The target was the Phage-Barnase-EndoU-ColicinE5/D-RelE like nuclease 3 domain-containing protein.

Target sequence: MKYNVKISQKIKEIVGLETSATDILIHEENLEKHMLKSRHQNMIKYIPDITDILNAPDYIGQNKNVKTESFEVIKVLADNVLVAVKLDKKNNYFFVASVYDVTNSKLNHMKRNGRIKPFDKTMDK

Starting nanobody, numbered sequentially: QLQLVESGGGLVQAGGSMRLSCAASRNIRYYDMGWHRQAPGKQRELVAKILLDSTNYADSVKGRFTISRDNTKNTVYLQMNSLKVEDTAVYYCAAYDHFRNRYYWGQGTQVTVSS

Folding the sequences together gives this model.
């Protein structure tokens, strides 16, 4: 199944996205294939939850090793679920590149080193 | 919202077979799907579950029951063979919502096994 999620204005502001792209593509079969290759098959059960996770994450950040514009969100559920999002420069849309779990130890390290920060719930006046 | 509708229940003699169906309102390929049952005076219990190619069964039904799915029809099946009187229950189709930590339930279908 293939569908889009709009990038929230809050995410765009927090990570400083430069592109005009507003859509995140979820191509479930391509995502599943990538997750199997990357040994993340244990996280396939969260594929139905991606939209909810993108709209209401607990943490947001960026992996500086990714060469294109990108961001990641983490939702603390039974597992710490990371959703990695990357820009397709040629076609000017984001896509969900992977879903994987983060141990509590790794999560704490990512917070301490500034890779992720709490997702700010509201700044509206 | 995911909606689930069971069918295929009824009366069957012990030793017989029956197939239950659960039609879903959307694509279920990545859903953690299952069948649960509740006998009179007992708690609802897991019977079988399926996620992609991975299946799991309650000990009481192993070797007799088979869960399967047809993703093109958004349908989950429970093939029940060698039925016993103790299999008599209302059978519920379920999907687990890992984000909200709750089940989506069907309304259930009665299976009655007579001796």
């Amino acid at each position: 199944m293939k569908y889009n999620v709009k990038i929230s204005q809050k995410i765009k502001e927090i990570v400083g996205l430069e592109t005009s792209a507003t859509d995140i593509l979820i191509h479930e079969e391509n995502l599943e294939k990538h997750m199997l290759k990357s040994r993340h098959q244990n996280m396939i059960k969260y594929i139905p939850d991606i939209t909810d996770i993108l709209n209401a994450p607990d943490y947001i950040g960026q992996n500086k090793n990714v060469k294109t514009e990108s961001f990641e969100v983490i939702k603390v559920l039974a597992d710490n679920v990371l959703v990695a999002v990357k820009l397709d420069k040629k076609n000017n849309y984001f896509f969900v590149a992977s879903v994987y779990d983060v141990t509590n130890s790794k999560l704490n390290h990512m917070k301490r080193n500034g890779r992720i920060k709490p997702f700010d719930k509201t700044m509206d006046k | 919202q995911l909606q689930l509708v069971e069918s295929g229940g009824g009366l069957v003699q012990a030793g017989g077979s029956m197939r239950l169906s659960c039609a879903a309102s959307r694509n279920i390929r990545y859903y953690d799907m299952g069948w649960h049952r509740q006998a009179p005076g007992k708690q609802r219990e897991l019977v079988a579950k399926i996620l992609l190619d991975s299946t799991n069964y309650a000990d009481s039904v192993k070797g007799r029951f088979t869960i399967s799915r047809d993703n093109t029809k958004n349908t989950v099946y429970l093939q029940m063979n060698s039925l016993k009187v103790e299999d008599t229950a209302v059978y519920y189709c379920a999907a687990y919502d890992h984000f909200r930590n709750r089940y989506y339930w069907g309304q259930g279908t009665q299976v009655t096994v007579s001796s």

All structures and binding effects here were computed rather than measured, and may be mistaken.

The first variant carried D32→L in the binder's CDR1, where the aspartate had no lasting contact with the target. Predicted binding was far worse than that of the starting nanobody, which remained the working design. The variant could not be placed reliably, so contacts did not explain the loss; D32 may have supported the binder's own shape.

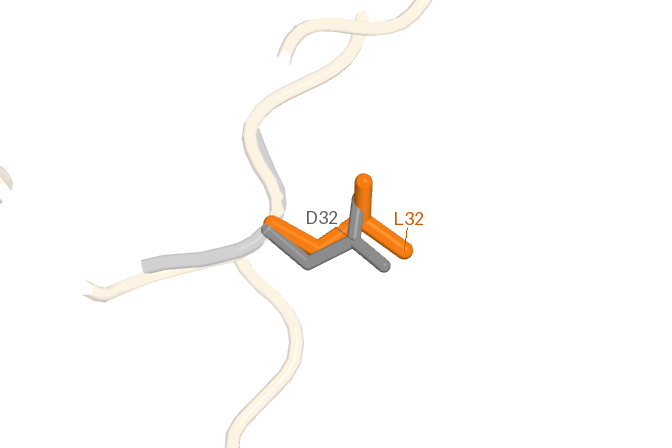
D32→L overlaid on the earlier pose, old side chain gray and new orange, with no target residue (blue in close-ups) near enough to draw. Throughout, dashed lines are the polar contacts of just the one model drawn; the text follows the consensus of the predictions, so the two can differ.

Next came R29→K in CDR1 and D97→S in CDR3. R29 formed a salt bridge with target E32, while D97 sat near the similarly charged target D49. The pair seemed to help predicted binding and entered the working design. K29 kept the bridge, and S97 only grazed D49. Relief of charge repulsion was a plausible reason, though neither mutation was tested alone.

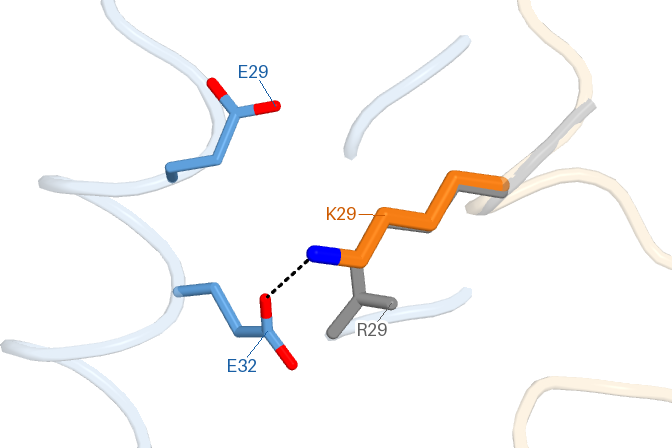
R29→K beside target E29 and E32.

R26→A in CDR1 was paired with H98→M in CDR3. R26 brushed target M1, and H98 rested against target K45 and Y46. Modelled binding deteriorated, and both were dropped. A26 had no stable contact, while M98 kept the histidine's partners. Losing either the arginine's charge or the histidine's ring could have been responsible.

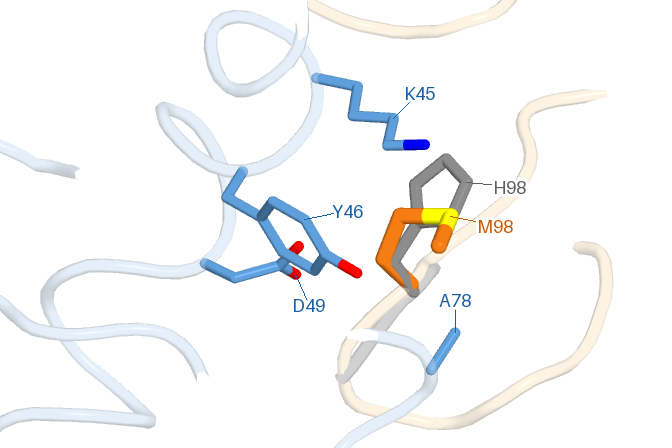
H98→M with target K45, Y46, D49 and A78.

Y30→R replaced a CDR1 tyrosine that lay against target E28, E32, I44, I47 and P48 and hydrogen-bonded to E32. The mutation was predicted to leave the nanobody binding far less tightly and was rejected. R30 formed salt bridges with target E28, E29 and E32 and still reached the nonpolar residues. Charge pairing apparently could not replace the fit of an aromatic ring.

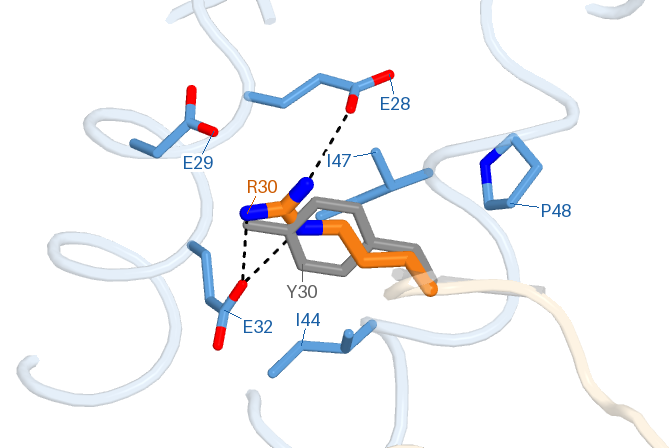
Y30→R among target E28, E29, E32, I44, I47 and P48.

H98→Y enlarged the ring lying on target K45 and Y46. Per the model, affinity probably changed little, and the working design kept H98. Y98 met the same residues, suggesting that another polar aromatic could fill the role without adding much.

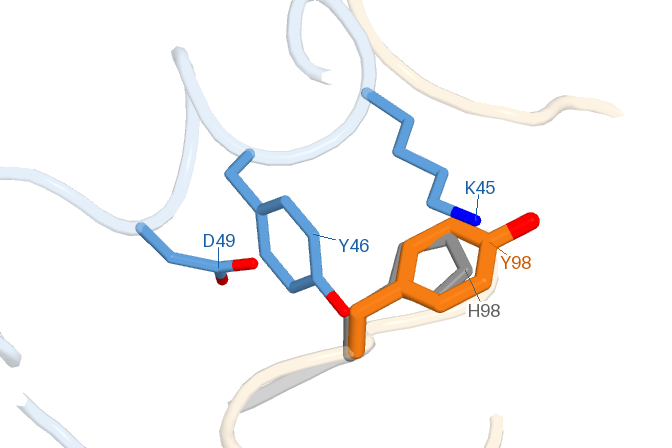
H98→Y with target K45, Y46 and D49.

Y30→N and S97→K together changed the tyrosine spanning the target's glutamates and nonpolar patch, and the serine skimming target D49. The computed verdict was a large loss of affinity, so neither was kept. No trustworthy bound arrangement emerged. Removing the ring may have been costly, but the lysine's share was unknown.

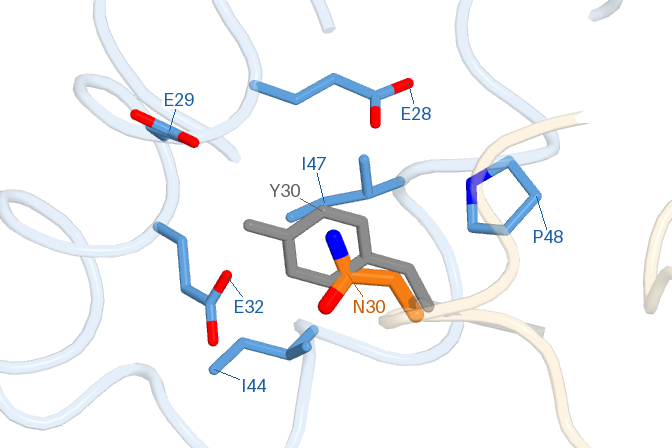
Y30→N among target E28, E29, E32, I44, I47 and P48.

Another variant combined Y31→S in CDR1 with R100→Y in CDR3. Y31 leaned on target P48, and R100 made a salt bridge with target D52. Predicted binding was better than that of the working design, and both were adopted. The new residues touched those partners only lightly, while binder K29 switched its bridge from target E32 to E29. These contacts did not readily explain the gain; perhaps the loops settled more comfortably.

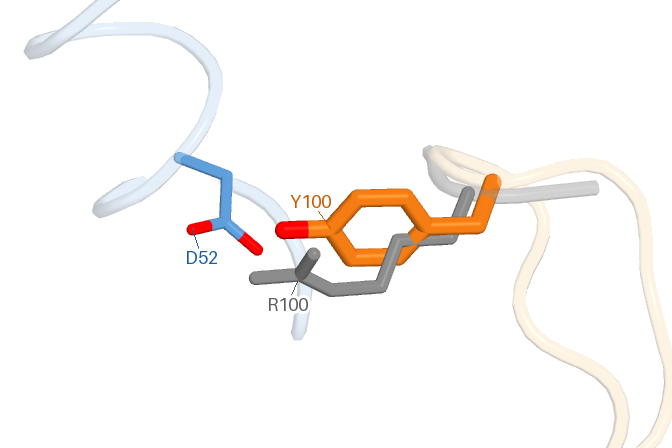
R100→Y beside target D52.

L51→R in CDR2 came with F99→W in CDR3. L51 just reached target K45, whereas F99 nestled among target D49, D52, I53, K75 and L77. The change seemed to hurt modelled binding and was discarded. R51 still hardly met K45, and W99 added target A56 to the existing contacts. The larger ring may have fitted awkwardly, or arginine may have been unwelcome near a lysine.

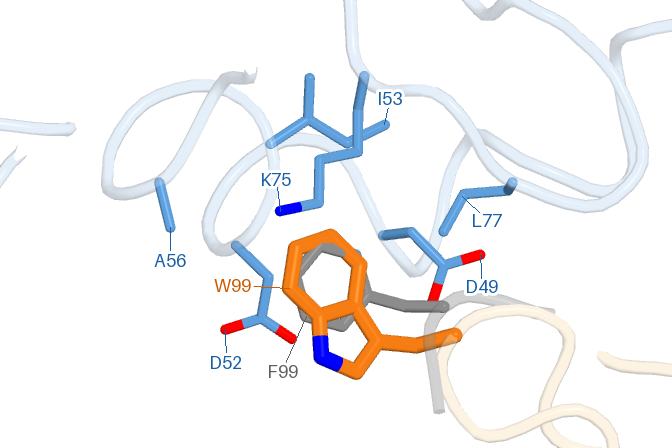
F99→W among target D49, D52, I53, A56, K75 and L77.

N27→E and H98→F altered a CDR1 asparagine resting on target M1 and the histidine on target K45 and Y46. The takeaway was a decline in predicted binding, leaving the working design unchanged. Both positions kept their partners, but E27 lay close to target E28. Repulsion between these acids was a likely cost, although losing the polar groups at position 98 could also have mattered.

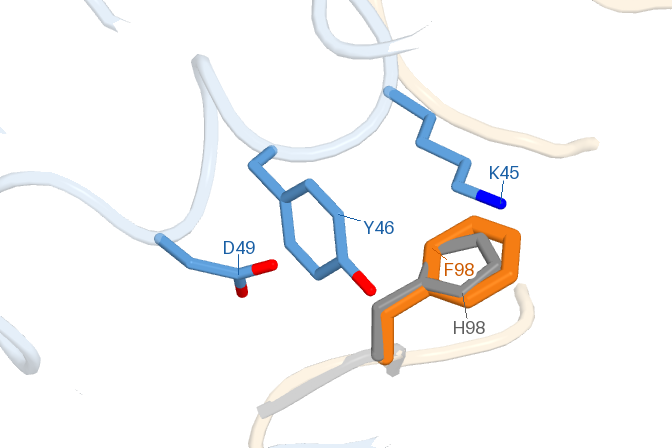
H98→F with target K45, Y46 and D49.

Y30→R returned alongside H98→K, replacing the rings that covered the target's I44, I47 and P48 patch and its K45 and Y46. The nanobody was expected to bind less tightly, and the pair was set aside. R30 again bridged to the target glutamates and K98 retained the histidine's neighbours, but binder F99 lost touch with target L77. Flexible, charged side chains may have seated the loops less well.

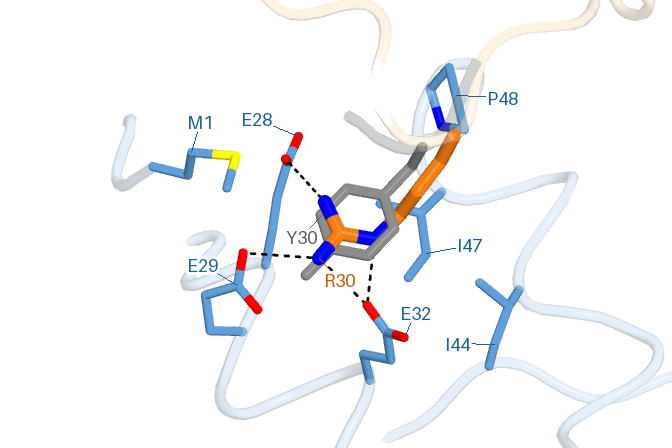
Y30→R with target M1, E28, E29, E32, I44, I47 and P48.

Y30→N with H98→M put neutral residues in place of the tyrosine bonded to target E32 and the histidine against target K45 and Y46. Per the model, this lowered affinity sharply, and neither was retained. M98 preserved its contacts, but N30 reached only target I44 and P48. Elsewhere, binder N27 gained a hydrogen bond to target E28, binder K29 swung from target E29 back to E32, and binder L52 left target I44. Asparagine was probably too small to cover the tyrosine's site, though methionine may have contributed.

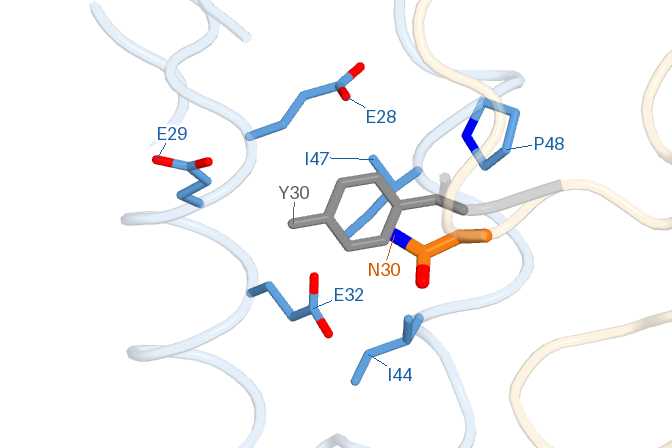
Y30→N beside target E28, E29, E32, I44, I47 and P48.

L51→F changed only the CDR2 leucine that made glancing contact with target K45. The prediction read as a gain in affinity, and F51 joined the working design. It pressed against target I44 and K45, while binder L52 lost its I44 contact and binder N27 hydrogen-bonded to target E28. The broad, uncharged ring likely covered the isoleucine and the lysine's hydrocarbon stem better than leucine had.

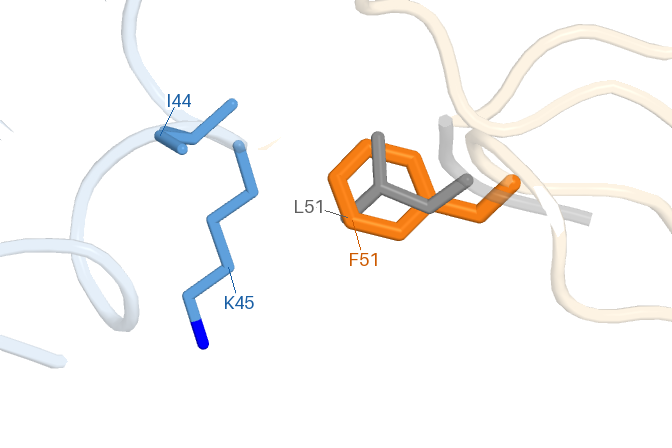
L51→F beside target I44 and K45.

Y100→F removed the hydroxyl from a CDR3 tyrosine that now lay against target D52. Computed binding was on par with that of the working design, so Y100 stayed. F100 made the same contact, implying that the hydroxyl contributed little.

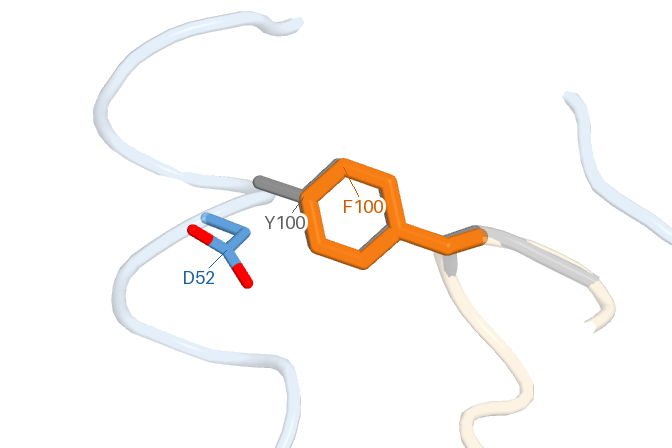
Y100→F beside target D52.

Y30→K and S97→K introduced positive charges in place of the tyrosine hydrogen-bonded to target E32 and the serine bordering target D49. The combination seemed to hurt predicted binding badly and was dropped. K30 kept the tyrosine's neighbours and formed a salt bridge with E32; K97 bridged to target D49 and D52 and hydrogen-bonded to the backbone of target P48. The binder's F99 backbone and Y100 also gained hydrogen bonds, to D49 and D52 respectively. However, binder N27, K29 and F99 lost their respective links to target E28, E29 and L77. The new charge pairs may not have repaid those losses and the cost of stripping water from the lysines.

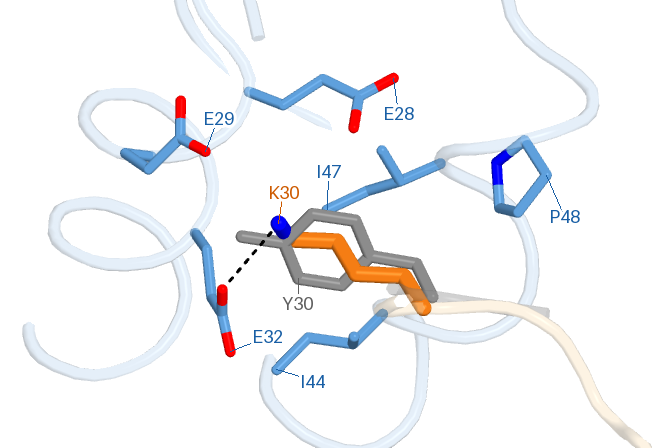
Y30→K among target E28, E29, E32, I44, I47 and P48.

K29→N and F99→E replaced the lysine paired with target E29 and the ring lodged among target D49, D52, I53, K75 and L77. Modelled binding deteriorated greatly, and the working design stood. With no dependable placement, the contacts were unknown. A glutamate would plausibly repel the target's aspartates, and asparagine could not maintain a salt bridge.

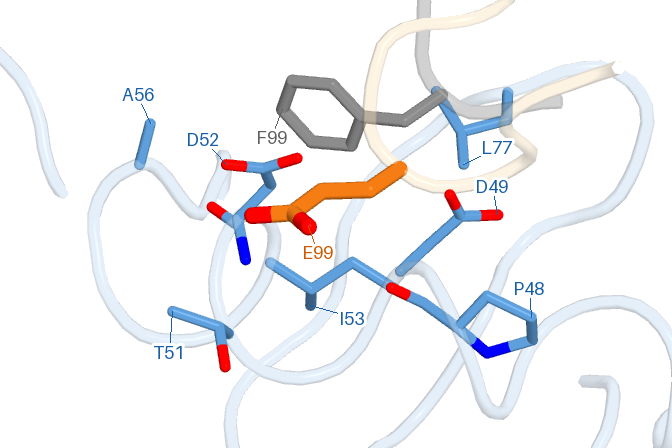
F99→E overlaid on the earlier pose, with target residues including D49, D52, I53 and L77.

F99→L exchanged that same ring, beside target I53 and L77, for a smaller nonpolar side chain. The prediction left the nanobody binding less tightly, so F99 stayed. L99 lost contact with I53, although its backbone hydrogen-bonded to target D49 and binder Y100 gained a hydrogen bond to target D52. Leucine probably filled the site less completely.

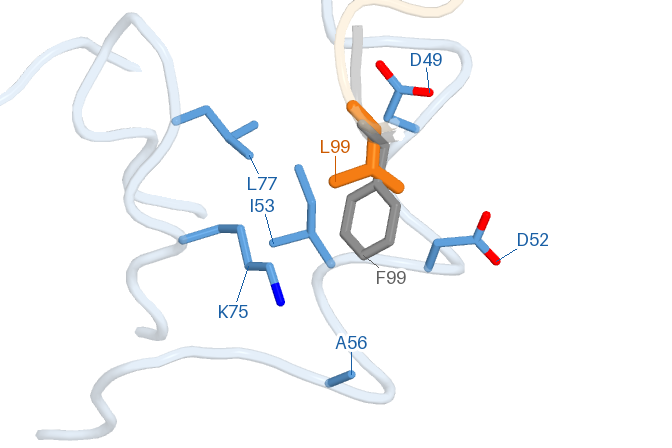
F99→L among target D49, D52, I53, A56, K75 and L77.

The best design overall carried R29→K, Y31→S, L51→F, D97→S and R100→Y. It was predicted to bind far better than the starting nanobody, with a confidently modelled interface.

Final sequence: QLQLVESGGGLVQAGGSMRLSCAASRNIKYSDMGWHRQAPGKQRELVAKIFLDSTNYADSVKGRFTISRDNTKNTVYLQMNSLKVEDTAVYYCAAYSHFYNRYYWGQGTQVTVSS

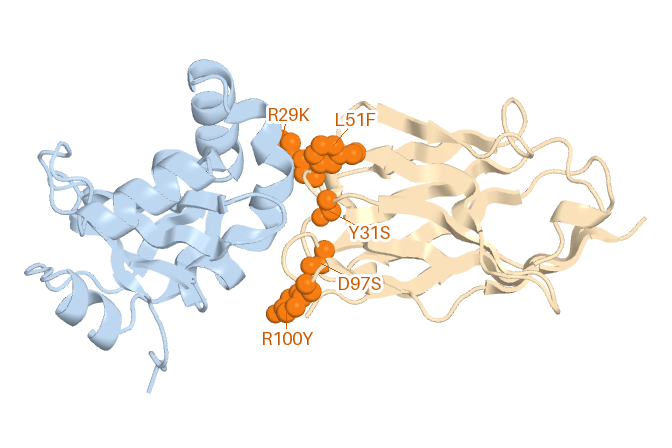
The final complex, target pale blue and binder pale orange, with side chains that differ from the start as orange spheres.

Against this target, the predictions favored an interface carried by well-fitted rings. On the binder, that meant tyrosine at 30 to cover target I44, I47 and P48 while bonding to E32, phenylalanine at 99 to reach target I53 and L77, and phenylalanine at 51 against target I44 and K45. Histidine or tyrosine served at binder position 98, and tyrosine or phenylalanine at 100. Around these, the favored design had lysine at 29, neutral asparagine at 27 and small serines at 31 and 97, although those positions were only tested in paired mutations.

The predictions disfavored replacing binder Y30 or F99 with any residue tried, and swapping binder D32 for leucine despite its lack of steady contact. Designs with acidic side chains near target E28, D49 or D52 also fared worse. Extra salt bridges to the target's acidic surface did not rescue any variant that gave up the ring at position 30.